Side-chain changes at the interface between a nanobody and a VOC domain-containing protein

The site on this VOC domain-containing protein posed a mixed chemical problem. Its strands displayed aromatic and aliphatic side chains, while the adjoining loops offered polar groups, negative charge and accessible backbone. A binder had to cover the greasy surface while leaving the polar atoms with partners. All structures and effects on binding described here were estimates from computational prediction, and none was measured.

Target sequence: MILNHVSVGASDVVKAVGFYDSVLSTLSIKRAHYIENIAAAYGENFEFWVGSPCEGKATSSNGAHVAFNAPSKEAVDQFYARAIELGGSCAGKPGLRPEYGEAYYAAFVRDLDGNKIEAVSM

Starting nanobody sequence: DVQLVESGGGLVQAGGSLRLSCAASGFTYSIDFMYWGRQAPGKGREWVSGIIEGIGFMAYASSVKGRFTISRDNAKNTLYLQMNNLKPEDTALYYCVKGVMIRDPKTGKKEVVEYWGQGTQVTVSS

The two are predicted to dock like this:
């Protein structure tokens, strides 16, 4: 595994933590730690962070996204539905992506700050 | 083995300034975070400001934003809180907290252990 951790910025950390707690739970990913009003970390090895940027407003780069492993196609579906329910926006409905691989089943959403995230089952 | 020592508190008139320091010792360095909290007499603890400088996260409580500035000197392993335009409602015991990420040798999982300082008193007279 070549990535130790990744992070995304949030303008309202409390809301972002509420979003990610619920959305990542559909993938059996738990919050590892919460630093009040600053940041939350997810995964057993603190692989994913969301927090308040030191400078300026939270922004998202065009072309950046983070993909999470999903344990099943059902988890991918639940990830997408939960994100939409909590105010995220669609960036790609759940479905097979045969151009990426025969079993590649994924959904794409944007979080409350426009960060693109994906759940993928293979 | 991990110790936090706050200093810089005292008595100051409203409108004045103080600079708090939190010197950390006995730490093994990895991703860590530090923050200031405070507790006024008869009230619960209130989070004030925190920083995770490596990842680049920082925040302030709304009651202190614009008046307080948090900073960290990694070479000295010291956290600072510059408090300007102090008000009587800022009167409290100010304490620092350091969270250290460790790997539990029994489970292999990463976890955070938090260490707390004893605090330094700030009293703002009107």

Residues were numbered sequentially along each chain, without an antibody numbering scheme. In the starting model, binder I31 and F33 in CDR1 lay against target H5/W49 and H33/I35, respectively, and framework W47 covered target E36 to I38. CDR2 ran alongside target W49 to C54, and CDR3 met the loop from E44 to F46. Every change was made in the binder, and each variant was compared with the working design, the best found up to that point.

When G50Q/G108E was introduced, predicted binding was severely impaired. Binder G50 in CDR2 had only grazed target I38, as G108 in CDR3 had grazed N45, and the variant had no reliable placement on the target. Glutamine may have been too large for the space beside I38, or the new glutamate may have been repelled by target E44.

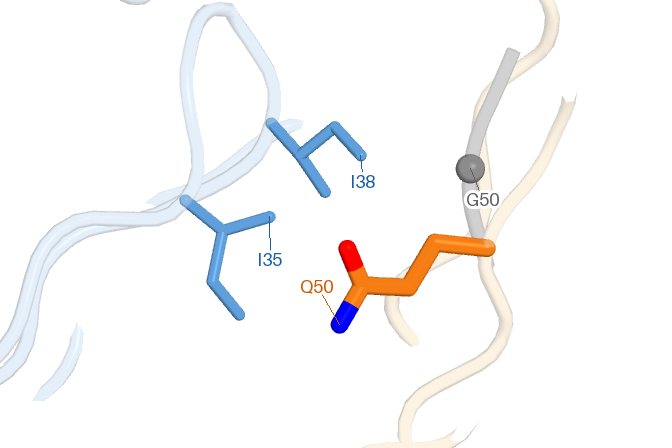
G50Q beside target I35 and I38, with the old side chain gray, the new one orange and target residues blue, as in all close-ups. The close-ups each come from a single predicted structure, whose polar contacts are dashed; only those that persist from model to model count as bonds in the text.

With I55L/M58L/M101Y/K110L, predicted affinity stayed about where it was, and the starting design was kept. In CDR2, binder L55 still touched target W49, and L58 retained the hydrogen bonds to S52 and the contact with C54. Those bonds used the binder's backbone, which probably explained their tolerance of a new side chain. In CDR3, Y101 still met target F46 and W49, and L110 met N45 and F46, although binder I31 lost its contact with W49.

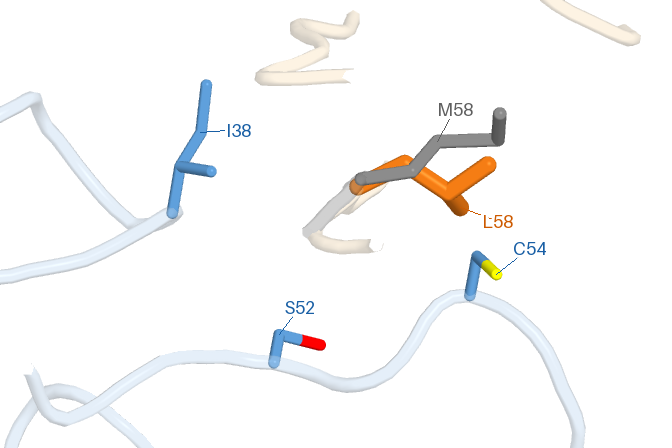
M58L with target I38, S52 and C54.

Judged against the working design, G50P/I52L conferred greatly diminished binding in the model. Binder I52 in CDR2 had rested on target I35, I38 and W49, but no dependable complex emerged for the variant. Proline removes a backbone NH and restricts the chain, so it was a plausible cause, though the two changes were not separated.

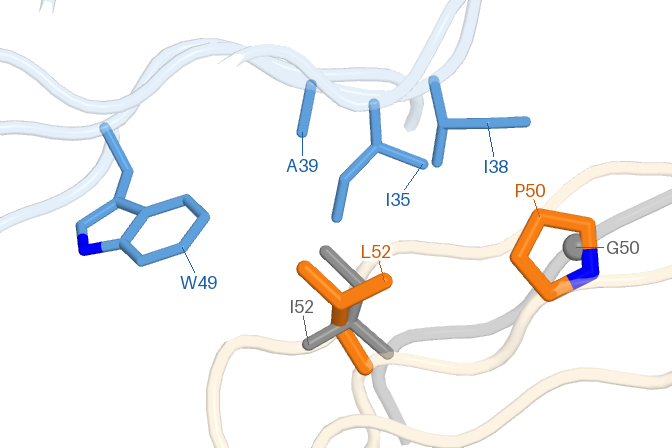
G50P/I52L with target I35, I38, A39 and W49.

Introducing F33N/F57L led to a large predicted impairment. Binder F33 had covered target H33 and I35, while F57 in CDR2 had spread across S7, A39, V50, G51 and S52. With both rings replaced, the binding mode became uncertain, presumably because the smaller side chains buried too little surface.

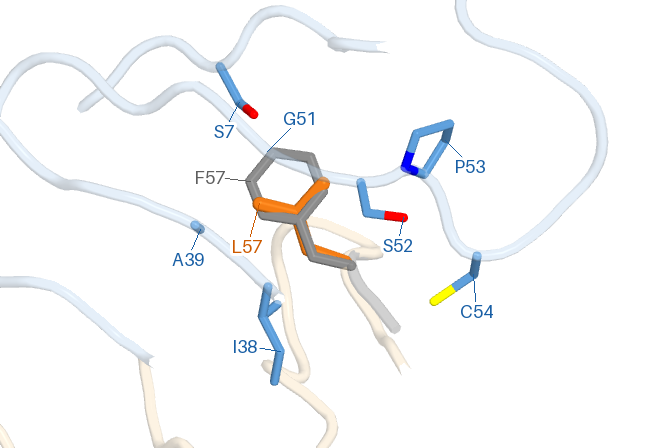
F57L with target S7, A39, G51 and S52.

With F33N/F57E, computed affinity also fell sharply, and the nanobody again lacked a well-defined position. Besides removing the same rings, this variant put a carboxylate where binder F57 had faced uncharged target residues. Burying it there would probably have cost hydration without supplying a countercharge.

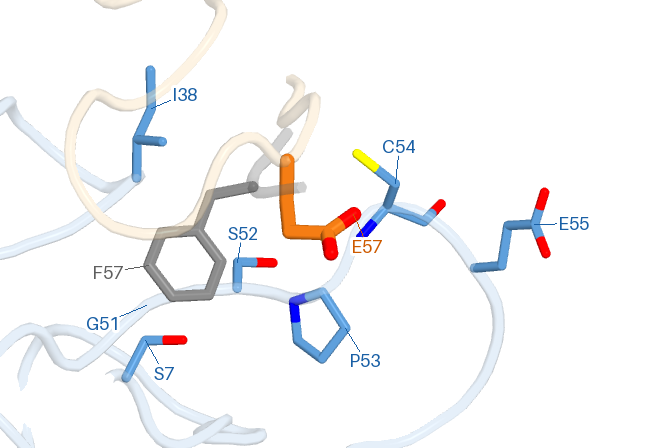
F57E with target S7, G51 and S52, the variant laid onto the earlier design's pose.

Relative to the working design, G50A/F57I gave much weaker predicted binding and no trustworthy model of the contacts. Isoleucine kept binder position 57 hydrophobic, but its branched shape may have been a poor substitute for a flat ring over target A39 and G51. The methyl group added near target I38 could also have contributed.

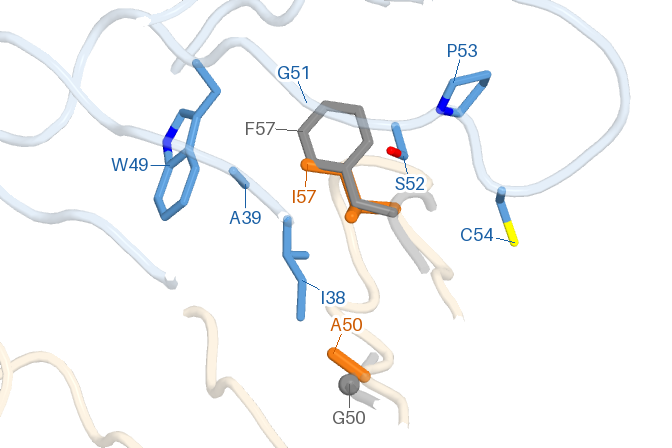
G50A/F57I with target I38, A39, G51 and S52.

When I51F/G56A/K110R/V112A was introduced, modelled binding was impaired. In CDR2, binder position 51 remained marginal to target I38, and A56 kept the backbone hydrogen bond to C54. In CDR3, R110 still lay on target N45 and F46 and gained hydrogen bonds to N4 and N45, but binder R103 lost its own bond to N45. A112 still touched target H33 and F46, with less hydrocarbon to offer than valine. The new bonds apparently did not offset the costs of the combination.

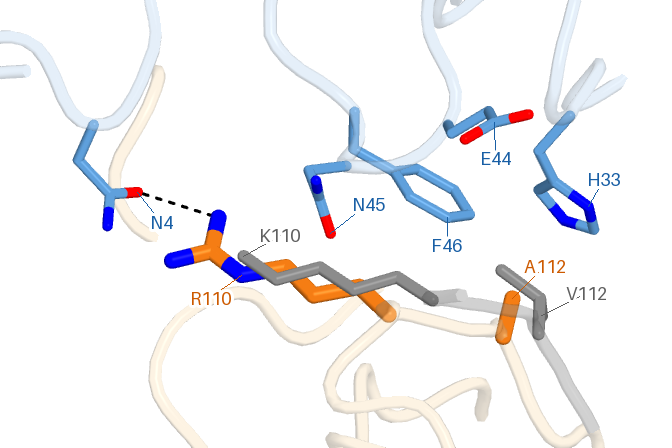
K110R/V112A with target N4, H33, N45 and F46.

With F57L/E111V, predicted affinity fell. Binder L57 reached only target G51 and S52, giving up S7, A39 and V50, whereas position 111 in CDR3 merely brushed F46 before and after. The reduced footprint at position 57 was the likelier explanation.

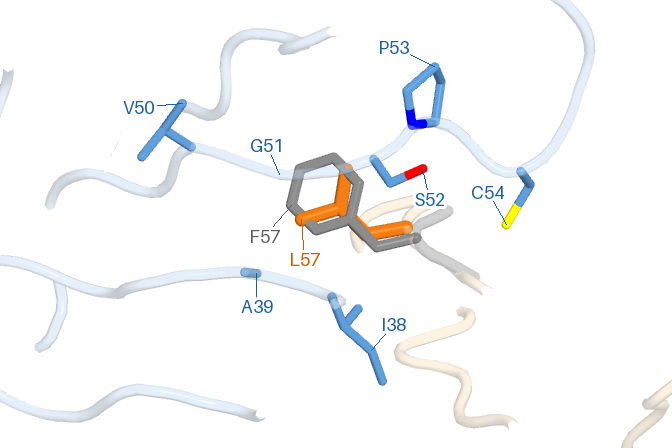
F57L with target A39, V50, G51 and S52.

Compared with the working design, F33Y/F57L conferred diminished predicted binding. Binder Y33 preserved the ring contacts with target H33 and I35 and added a hydrogen bond to H33. L57, however, was again confined to target G51 and S52, and any benefit from the tyrosine seemed insufficient to compensate.

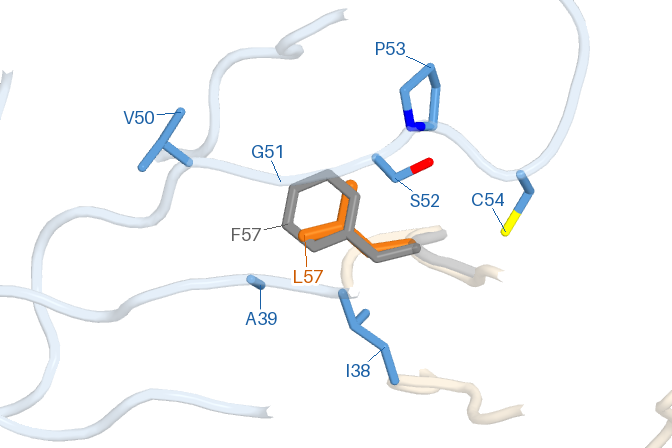
F57L with target A39, V50, G51 and S52.

Once I55R/F57L was introduced, computed binding was heavily impaired and the complex could not be placed with assurance. Binder I55 had supplied a nonpolar contact to target W49. Arginine can stack on tryptophan, but here its length and charge may have compounded the loss of the ring at position 57.

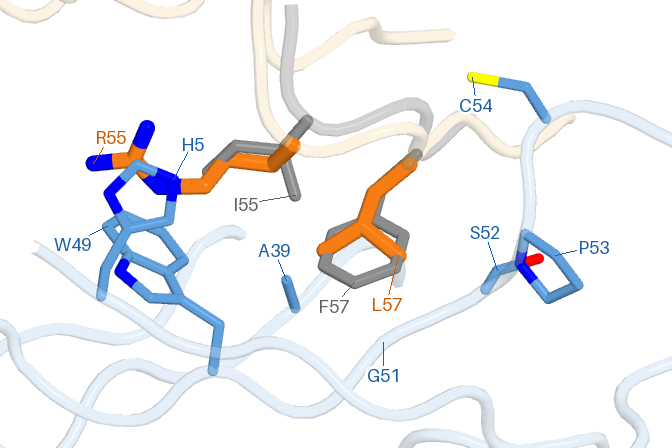
I55R/F57L with target H5, A39, W49 and G51.

With F57W/M101I, predicted affinity declined. Binder W57 kept all the partners of phenylalanine and extended to target V8, W49 and P53, while I101 still met F46 and W49. However, binder M58 lost its hydrogen bonds to target S52. The larger ring may have pushed the neighboring backbone out of alignment, at a cost that outweighed the broader contact.

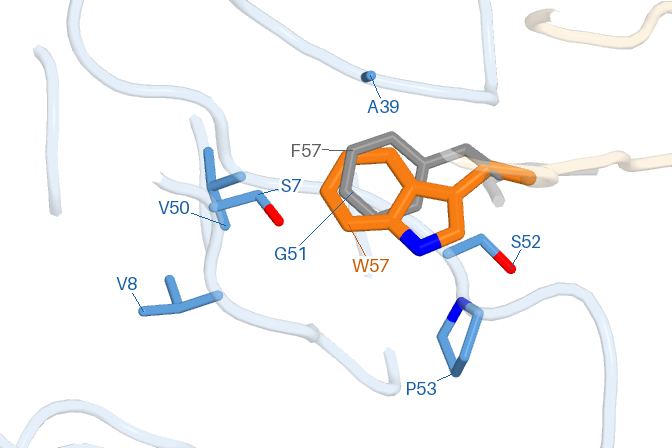
F57W with target S7, V8, A39 and P53.

Set against the working design, G50A/G108I gave weaker modelled binding. Binder A50 made fuller contact with target I38 than glycine had, and I108 remained at the fringe of N45, but binder R103 lost its hydrogen bond to N45. Replacing either glycine could have restricted the backbone unfavorably. The starting sequence remained the working design.

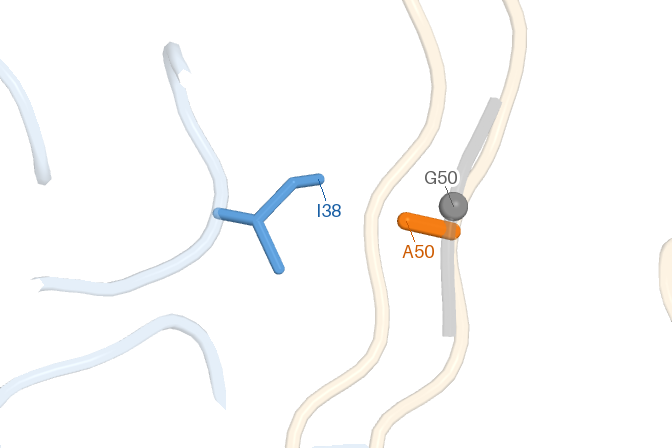
G50A beside target I38.

When S30D/F33Y/D104N/E111I was introduced, predicted binding improved, and this variant became the working design. Binder Y33 again added a hydrogen bond to target H33 while covering H33 and I35, this time with F57 intact. Positions 30 in CDR1 and 104 in CDR3 had no persistent target contact before or after, and 111 still only skimmed F46. A hydroxyl suits the polar ring of histidine and offered the most visible explanation, but its contribution was not isolated.

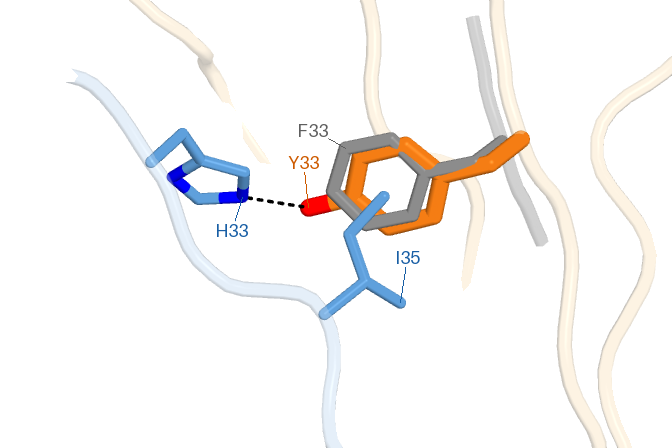
F33Y with target H33 and I35.

With G54A/M101V, computed affinity rose, and both changes were carried forward. Binder position 54 in CDR2 had no lasting contact with the target as either residue, and V101 kept target F46 while giving up W49. The contacts did not explain the gain. Less flexible residues may have lowered the cost of ordering the loops.

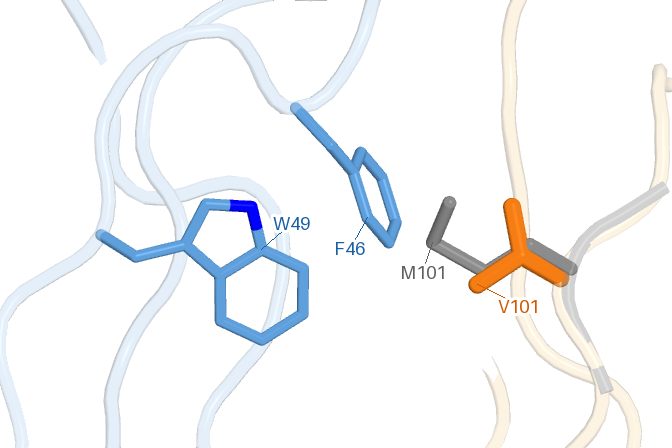
M101V with target F46 and W49.

Judged against this new working design, I55H/G56P/F57L/I111E conferred far weaker predicted binding and was discarded. Binder H55 still touched target W49, and E111 remained peripheral to F46. P56 lay against target C54 but lost the backbone hydrogen bond, consistent with proline's missing NH, and L57 again reached only G51 and S52. Adjacent attachments of CDR2 were thus eroded together, which probably accounted for much of the loss.

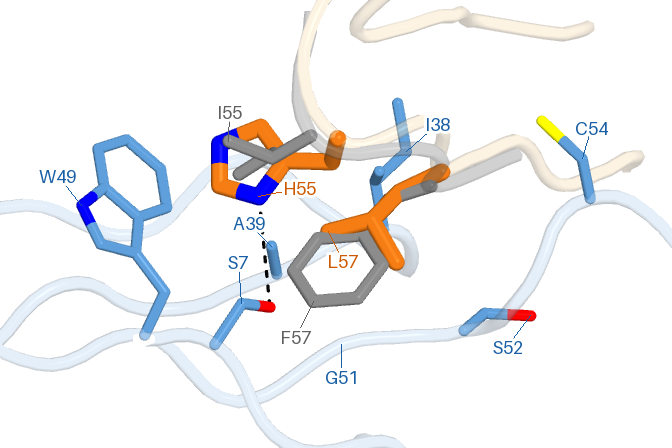
I55H/F57L with target S7, A39, W49 and G51.

Introducing I52L/I55L produced a predicted improvement, and the variant was adopted. Both binder leucines rested on target W49, although L52 no longer reached I35 or I38. The contacts alone did not account for the gain, but the shifted branch points may have fitted the indole better. The result also suggested that proline had been the main liability in G50P/I52L, although the background sequences differed.

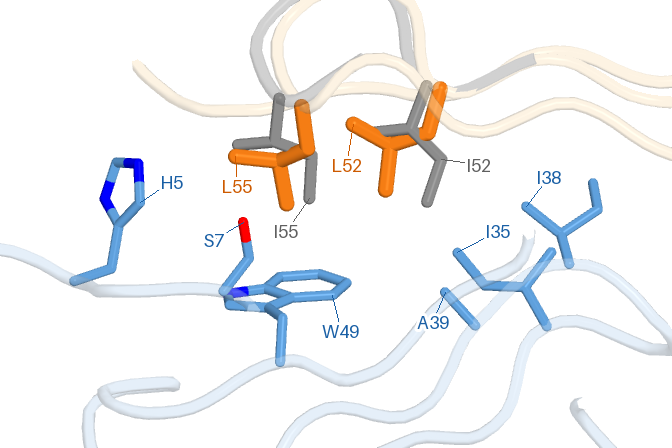
I52L/I55L with target I35, I38 and W49.

The best design overall therefore carried S30D/F33Y/I52L/G54A/I55L/M101V/D104N/E111I. It was predicted to bind far better than the starting nanobody, and its interface was modelled with confidence.

Final nanobody sequence: DVQLVESGGGLVQAGGSLRLSCAASGFTYDIDYMYWGRQAPGKGREWVSGILEALGFMAYASSVKGRFTISRDNAKNTLYLQMNNLKPEDTALYYCVKGVVIRNPKTGKKIVVEYWGQGTQVTVSS

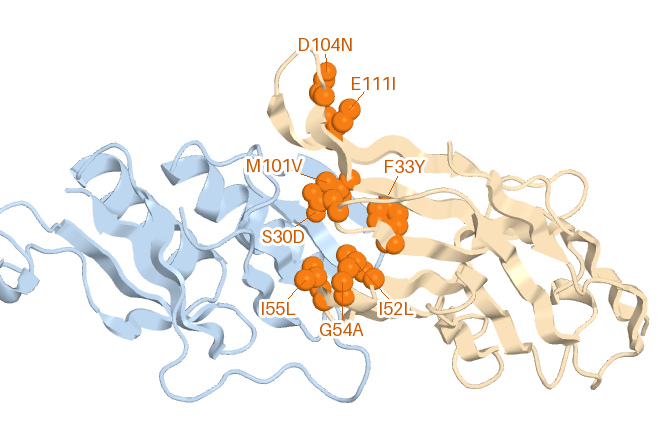
The whole final complex, with the target pale blue, the binder pale orange and side chains that differ from the start as orange spheres.

The predictions favored phenylalanine at binder position 57, spread over target S7, A39 and V50 to S52, with the backbones of G56 and M58 hydrogen-bonded to target C54 and S52. They favored an aromatic residue at binder position 33 against target H33 and I35, with tyrosine adding a hydrogen bond. Aliphatic side chains suited the target's aromatic rings: binder I31, L52 and L55 on W49, and V101 and V112 on F46. Binder W47 covered target E36 to I38 throughout the well-defined models, though it was never varied. At the polar edge, the best design used binder R103 to hydrogen-bond with target N45, K109 to form a salt bridge with E44, and the K110 backbone to bond with that of E44.

The predictions disfavored every variant that replaced binder F57, G50 or G108, as well as those with proline in CDR2, asparagine at 33, or arginine or histidine at 55. Those changes were always accompanied by others, so individual blame remained an inference. Additional contacts were not favored in variants that also lost existing hydrogen bonds to the target.